Engineer: What is the target?

Analyst: It is VspR, a transcriptional regulator from Colwellia, or possibly one domain of it. The site is a helical surface of hydrophobic side chains bordered by charged and polar ones.

Engineer: The target sequence is METIKLNKTFIKIISMPNINHFSAVEIRTAYIAVTKDEKLVPAEVRRFIYEELLKLERRGWIEKVTSIKRKVTRYSKTESFNFLESNELDFVKSKIIQVPTNSIKKEFCFKVNQYKKQLIEGLGSVEECLRLRGIYPELYTVLKRKHDILKEQNHMLIGKIKILDDLINQHKET

The starting 66-residue minibinder is QEKILRRIRRYIEEYQALSEKQKKLQEQGKSSPELEKEMDELFKKLMPAAAAYLAGEEGIKKLESQ

Predicted complex (target, then binder):
């Protein structure tokens, strides 16, 4: 049986019998009230609650119920939810609120290196496209289309690298 | 536009040369912090040039005005 790490306090809240058809805001508010921890950073709690809800949704334990009238995403428990009411996870609250810089930083650095490699390869492909376009004028239209696609893909890679670098620097200690 | 593509090509060639040196060190079970720093600094130059080229004429003008 595959294990999934879920926060014990979050699971206790979501498992209450009267908790159903809820929003992320309602669960976040309940979490803050139950925890009574003045060191909580609201933005980090918001992301933490969203990620915990996403884990449950991916497993099919809750499902989204979106109303155009309310413009707020709500969640309902499914029949599968009763599968894992007991939580095998430790309290990872302190890790999320006081983000451990080494573990998350290592993951971001690994992804950054992967994206850098892909960007180098993509820029090489752009250069080859331009070279071939100069040699084979009869292929201009095909090579222009390929060049445009490659440019967009490389631009997306640059954006991914920039955001990860920003996050790495924000978690850096003096 | 040709000027920025030449710069990008130069940076890529330098990065690939450093990457080959790093690969040889890794095959020997060694590492070089100086080599890693050189690769990182080179990539910091490559990224703005590549972004300017990929953004087209406006991106190149912004880069040249800096």
């Amino acid at each position: 049986m595959e294990t999934i790490k879920l926060n014990k306090t979050f699971i206790k809240i979501i498992s209450m019998p009267n908790i159903n058809h809820f929003s992320a805001v309602e669960i976040r508010t309940a979490y803050i009230a139950v925890t009574k921890d003045e060191k909580l950073v609201p933005a980090e709690v918001r992301r933490f609650i969203y990620e915990e809800l996403l884990k449950l949704e991916r497993r099919g334990w809750i499902e989204k119920v979106t109303s155009i009238k309310r413009k707020v995403t709500r969640y309902s428990k499914t029949e599968s939810f009763n599968f894992l009411e007991s939580n095998e996870l430790d309290f990872v609250k302190s890790k999320i609120i006081q983000v451990p810089t080494n573990s998350i930083k290592k993951e971001f650095c690994f992804k950054v290196n992967q994206y850098k490699k892909q960007l180098i390869e993509g820029l090489g492909s752009v250069e080859e496209c331009l070279r071939l376009r100069g040699i084979y004028p009869e292929l201009y239209t095909v090579l222009k289309r390929k060049h445009d696609i490659l440019k967009e893909q490389n631009h997306m890679l640059i954006g991914k690298i920039k955001i990860l670098d920003d996050l790495i620097n924000q978690h850096k200690e003096t | 536009q040709e000027k920025i593509l030449r710069r990008i090509r130069r940076y890529i060639e330098e990065y690939q040369a450093l990457s080959e040196k790093q690969k040889k060190l890794q095959e020997q079970g060694k590492s070089s912090p100086e080599l890693e720093k050189e690769m990182d600094e080179l990539f910091k130059k490559l990224m703005p040039a590549a972004a300017a080229y990929l953004a087209g004429e406006e991106g190149i003008k912004k880069l040249e005005s800096q």

How firm is the evidence?

Analyst: All structures and changes in binding are computed predictions, with no measurement to confirm them.

Engineer: The first mutant has binder substitutions I12L, M47W and Y53A. What do the original residues touch?

Analyst: Ile12, in helix 1, rests against target Ile120 and Leu123. In helix 2, Met47 meets target Ile158, Ile161 and Lys162, while Tyr53 contacts Val126 and Lys151 and hydrogen-bonds to His147. The modelled interaction gets much weaker, with no reliable pose. Tryptophan may crowd its patch, and alanine lacks tyrosine's ring and hydroxyl.

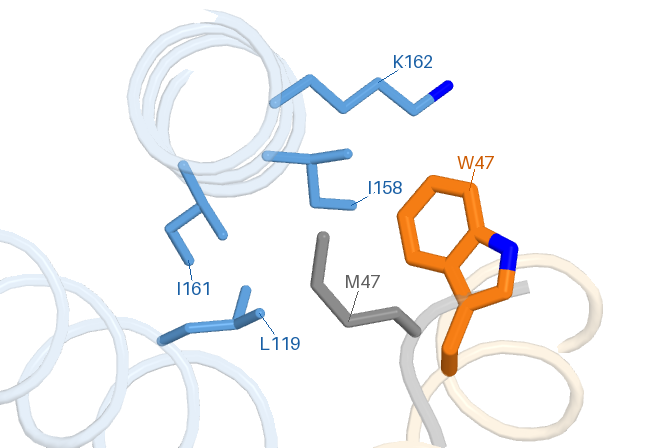
M47W beside target Leu119, Ile158, Ile161 and Lys162, with the old side chain gray, the new one orange and target residues blue. Throughout, dashed lines are the polar contacts of just the one model drawn; the discussion ignores those that don't recur across predictions.

Engineer: What about K3R and S19E?

Analyst: Neither helix 1 residue has a steady target contact. The modelled interaction is essentially unchanged, so the start remains the working design. Glu19 only grazes target Lys117, and some packing elsewhere is lost.

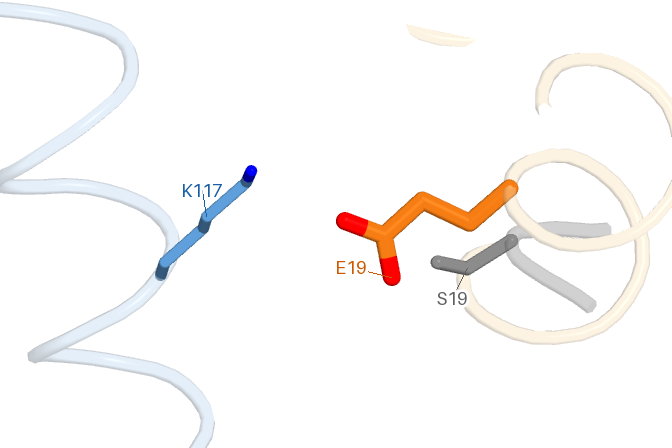
S19E near target Lys117.

Engineer: And L5M, A51M and Y53V?

Analyst: Binder Leu5 lies against target Leu130, Ala51 brushes Ile158 and Lys162, and Tyr53 bonds to His147. The modelled interaction weakens. Met5 adds contact with target Glu127 and Met51 settles against Ile158, but Val53 hardly reaches Val126, and binder Met47 loses Ile161 and Lys162. The new packing probably cannot make up for those losses.

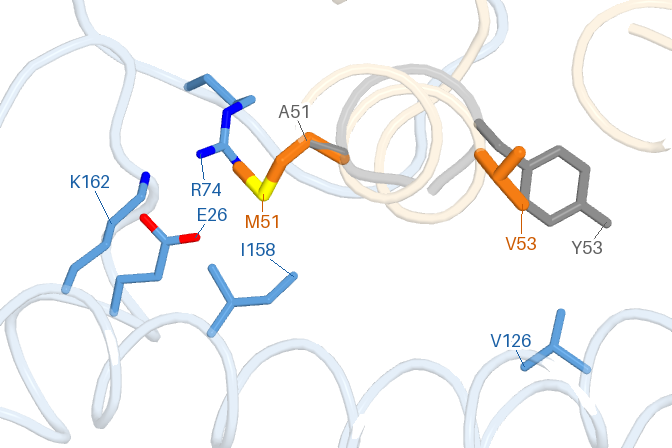
Y53V and A51M near target Val126, Ile158 and Lys162, with the old binder laid onto the new pose.

Engineer: Next come I8V, M47P and A51D.

Analyst: Binder Ile8 skims target Leu123, while Met47 and Ala51 face the Ile158 patch. The modelled interaction becomes far weaker, and the pose is uncertain. Proline may disrupt helix 2, and aspartate puts a charge beside a hydrophobic surface.

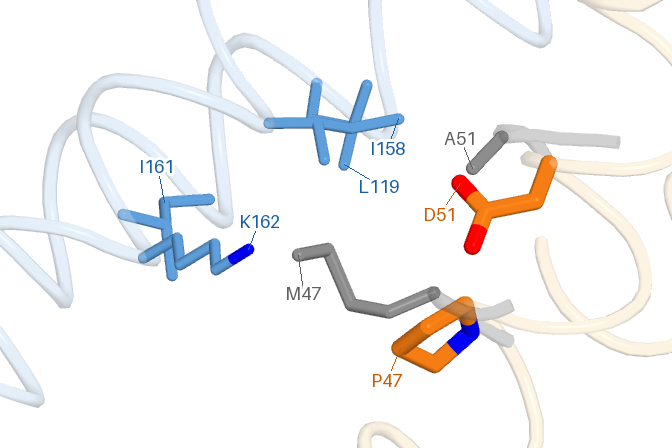
M47P and A51D near target Leu119, Ile158, Ile161 and Lys162.

Engineer: How do S19E, L42V and L54N fare?

Analyst: Binder Ser19 and Leu42 lack steady contacts, and Leu54 lies against target Lys151, Asn154 and His155. The modelled interaction gets stronger, making this the working design. Asn54 hydrogen-bonds to the Lys151 backbone, Glu19 grazes Lys117, and binder Ile8 now packs against Leu123. An amide plausibly suits the polar surroundings of position 54, though no substitution is isolated.

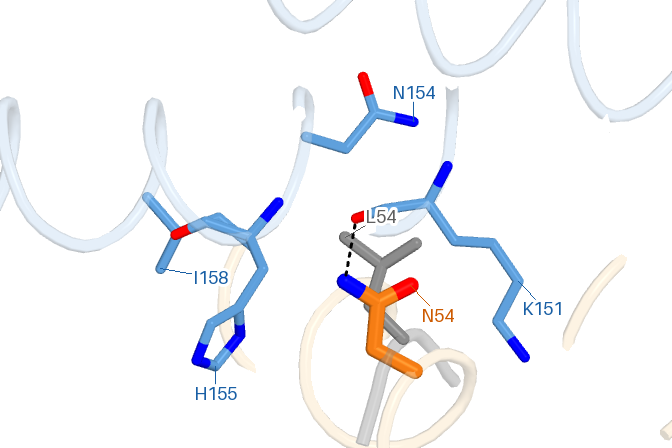
L54N beside target Lys151, Asn154, His155 and Ile158.

Engineer: From there, what do I8V, Y15M and A51I do?

Analyst: Binder Ile8 covers target Leu123, Tyr15 covers Ile120, and Ala51 just reaches Ile158. The modelled interaction weakens sharply, leaving no trustworthy pose. Helix 1 may lose hydrophobic coverage while the branched isoleucine crowds helix 2.

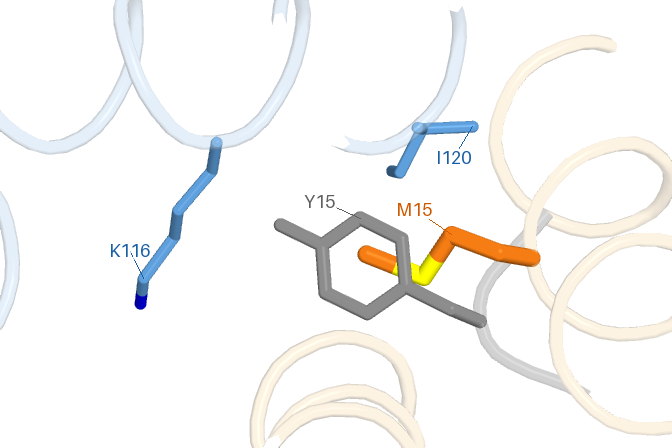
Y15M near target Lys116 and Ile120.

Engineer: What about Y15W, D40N and M47G?

Analyst: Binder Tyr15 sits on target Ile120, Asp40 forms a salt bridge with Lys116, and Met47 fills the Ile158 patch. The modelled interaction is much weaker, without a dependable pose. Asparagine removes the charge and glycine the side chain, so either could be responsible, as could tryptophan's bulk.

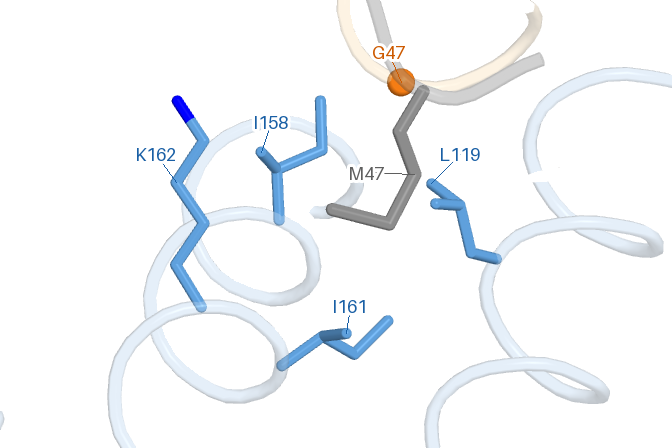
M47G near target Leu119, Ile158, Ile161 and Lys162.

Engineer: And E14R, E57P and S65A?

Analyst: Binder Glu14, in helix 1, and Glu57 and Ser65, in helix 3, make no steady target contact. The modelled interaction holds about level, and the working design stays. The replacements make none either, which probably explains the tolerance.

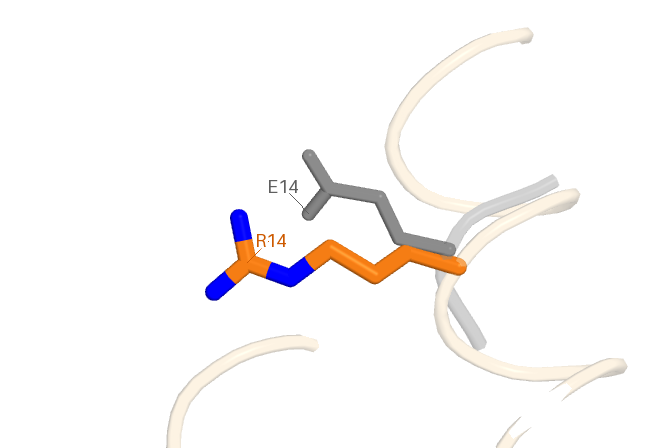
E14R, with no target residue close enough to draw.

Engineer: What happens on reverting with E19S and N54L?

Analyst: Binder Glu19 grazes target Lys117, and Asn54 bonds to the Lys151 backbone. The modelled interaction gets weaker. Leu54 regains its old contacts, but the hydrogen bond goes, as does packing by binder Ile8 on Leu123 and Tyr53 on Lys151. Val42 alone therefore seems insufficient for the earlier gain. Since S19E changed little alongside K3R, Asn54 is the likelier contributor.

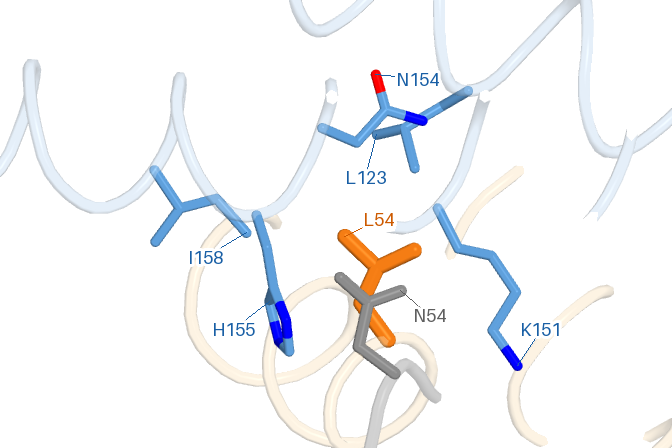
N54L near target Leu123, Lys151, Asn154, His155 and Ile158.

Engineer: Next are R9N, A50M and Y53H.

Analyst: Binder Arg9 forms a salt bridge with target Glu127, Ala50 sits against Leu123, and Tyr53 bonds to His147. The modelled interaction falls off steeply, and no pose is convincing. Asparagine cannot keep the charge pair, methionine may not fit, and histidine may not match tyrosine's reach.

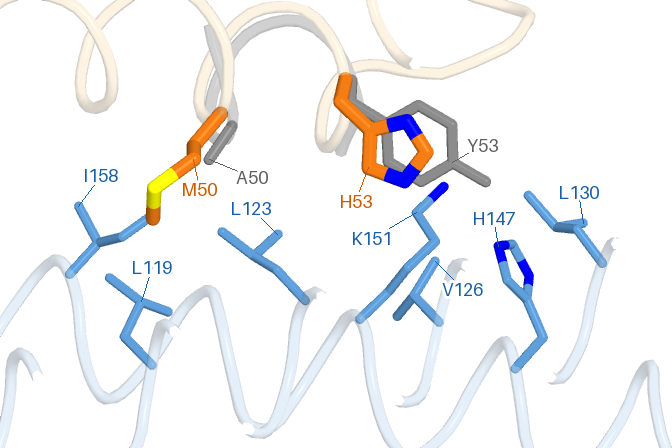
Y53H and A50M near target Leu123, Val126, His147 and Lys151.

Engineer: How about A51S, E57P and L63Y?

Analyst: Binder Ala51 brushes target Ile158, while Glu57 and Leu63 have no steady contacts. The modelled interaction strengthens, and this becomes the working design. Ser51 lightly touches Ile158 and Lys162, Pro57 and Tyr63 stay off the target, and Asn54 loses its backbone hydrogen bond. The contacts do not explain the gain.

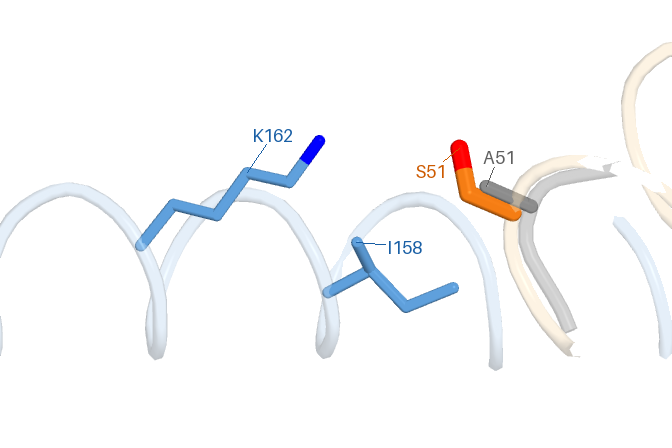
A51S beside target Ile158 and Lys162.

Engineer: Then L46Q, M47F and N54D?

Analyst: Binder Leu46 skims target Ile120 and Leu123, Met47 occupies the Ile158 patch, and Asn54 lightly touches Lys151 and its neighbours. The modelled interaction gets far weaker, with no reliable pose. Glutamine brings polarity to a hydrophobic area, phenylalanine is more rigid than methionine, and aspartate adds a charge. Any could contribute.

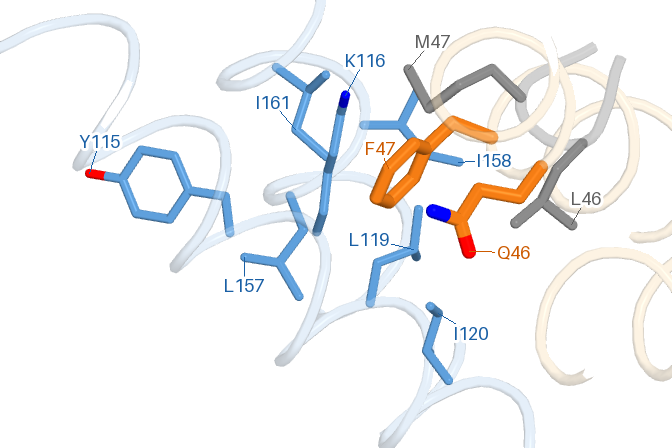
M47F and L46Q near target Leu119, Ile120, Ile158 and Ile161, with the mutant laid onto the earlier design's pose.

Engineer: What of I8Y, Q16E and A50V?

Analyst: Binder Ile8 and Ala50 both contact target Leu123, and Gln16 grazes Ile120. The modelled interaction is much weaker. Yet the replacements keep those contacts, Val50 adds Ile158, and Asn54 regains its hydrogen bond, although Met47 loses Lys162. Crowding around Leu123 is possible, but the contacts offer no clear explanation.

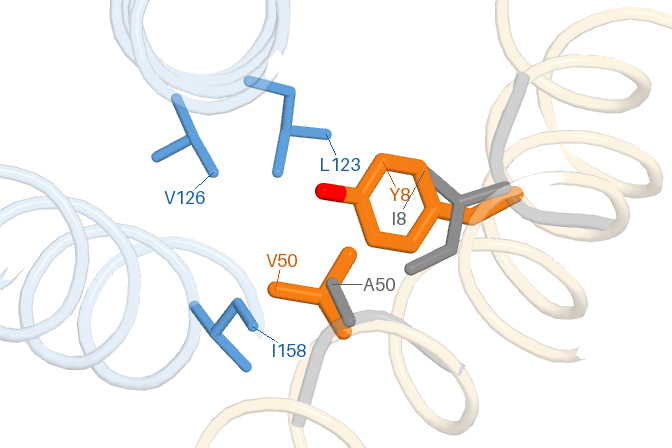
A50V and I8Y near target Leu123, Val126 and Ile158, with the old binder laid onto the new pose.

Engineer: And S51I, Y53Q and N54W?

Analyst: Binder Ser51 and Asn54 lightly touch the target helix bearing Ile158, while Tyr53 contacts Val126, Lys151 and His147. The modelled interaction weakens greatly, and the pose is unresolved. Losing the tyrosine ring while adding bulk on either side probably spoils the fit.

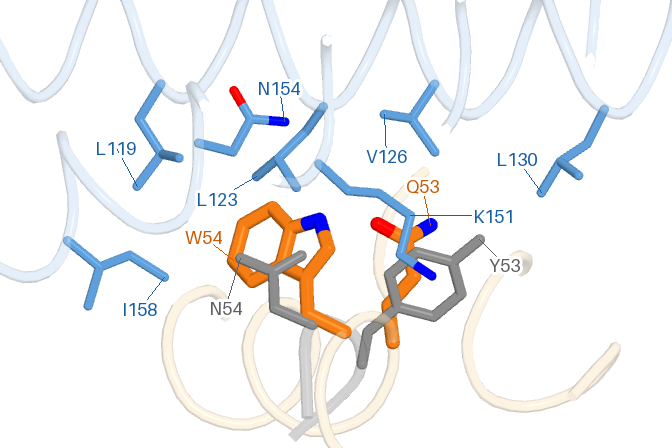
Y53Q and N54W near target Val126, Lys151, Asn154 and Ile158.

Engineer: What do L5A, R9Y and D40S do?

Analyst: Binder Leu5 now only brushes target Leu130, Arg9 pairs with Glu127, and Asp40 just reaches Lys116. The modelled interaction becomes much weaker, again without a dependable pose. Removing both complementary charges is a plausible cause, though the shorter alanine may contribute.

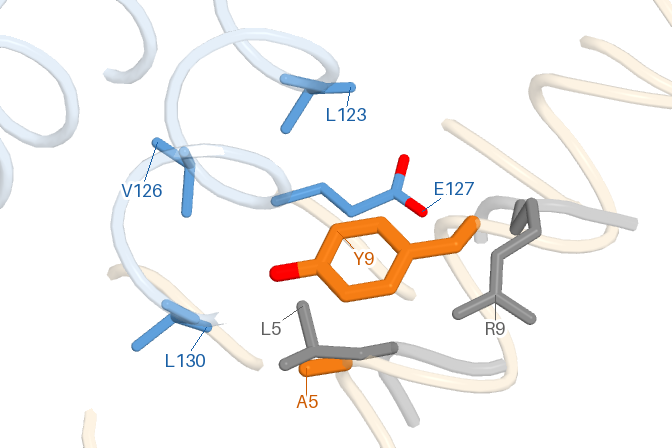
R9Y and L5A near target Leu123, Val126, Glu127 and Leu130.

Engineer: And F43M with P48A?

Analyst: Binder Phe43 lies against target Lys116, Leu119, Ile120 and Ile161, while Pro48 has no steady contact. The modelled interaction gets stronger, and both substitutions are kept. Met43 packs only against Lys116 and Met47 loses Lys162, but Tyr53 gains packing with His147. Replacing proline may steady helix 2, or flexible methionine may ease the fit. This mutant cannot separate the two.

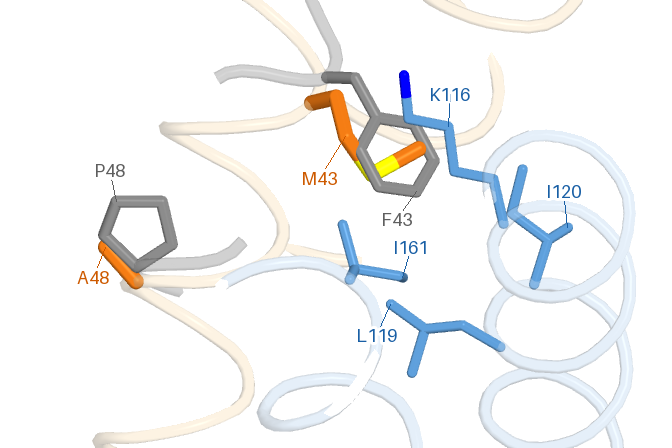
F43M and P48A near target Lys116, Leu119, Ile120 and Ile161.

Engineer: Which design is best overall?

Analyst: That last mutant, which carries S19E, L42V, F43M, P48A, A51S, L54N, E57P and L63Y. Its modelled interaction is far stronger than the start's, and its interface is predicted with confidence.

Its sequence is QEKILRRIRRYIEEYQALEEKQKKLQEQGKSSPELEKEMDEVMKKLMAAASAYNAGPEGIKKYESQ

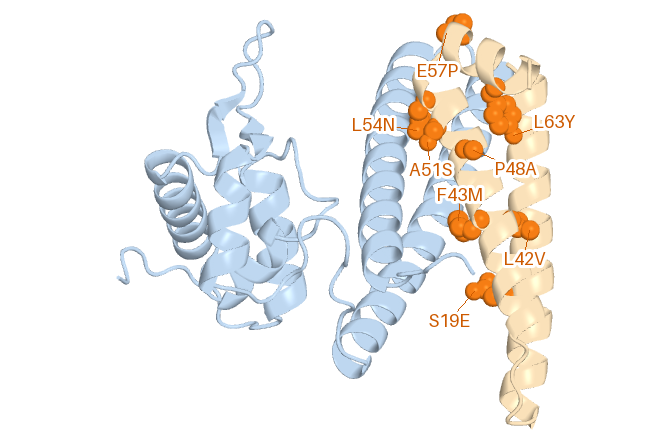
The final complex, with the target pale blue, the binder pale orange and side chains that differ from the start as orange spheres.

Engineer: So what does this target want from a binder?

Analyst: The predictions favor hydrophobic coverage of target Leu123 by binder Ile8, Ile12, Leu46 and a small Ala50, with Leu5 on Leu130 and Tyr15 on Ile120. They favor flexible Met47 against target Ile158 and Ile161, and Tyr53 packing on Val126 and Lys151 while hydrogen-bonding to His147. At the edges, binder Arg9 and Asp40 complement target Glu127 and Lys116, and Met43 also rests on Lys116.

Elsewhere on the binder, they lean toward a small residue at 51, asparagine at 54 and alanine over proline at 48. They argue against replacing Met47 or Tyr53, enlarging positions 50 or 51, or removing the charge pairs. Because substitutions come in groups, each of these preferences is an inference.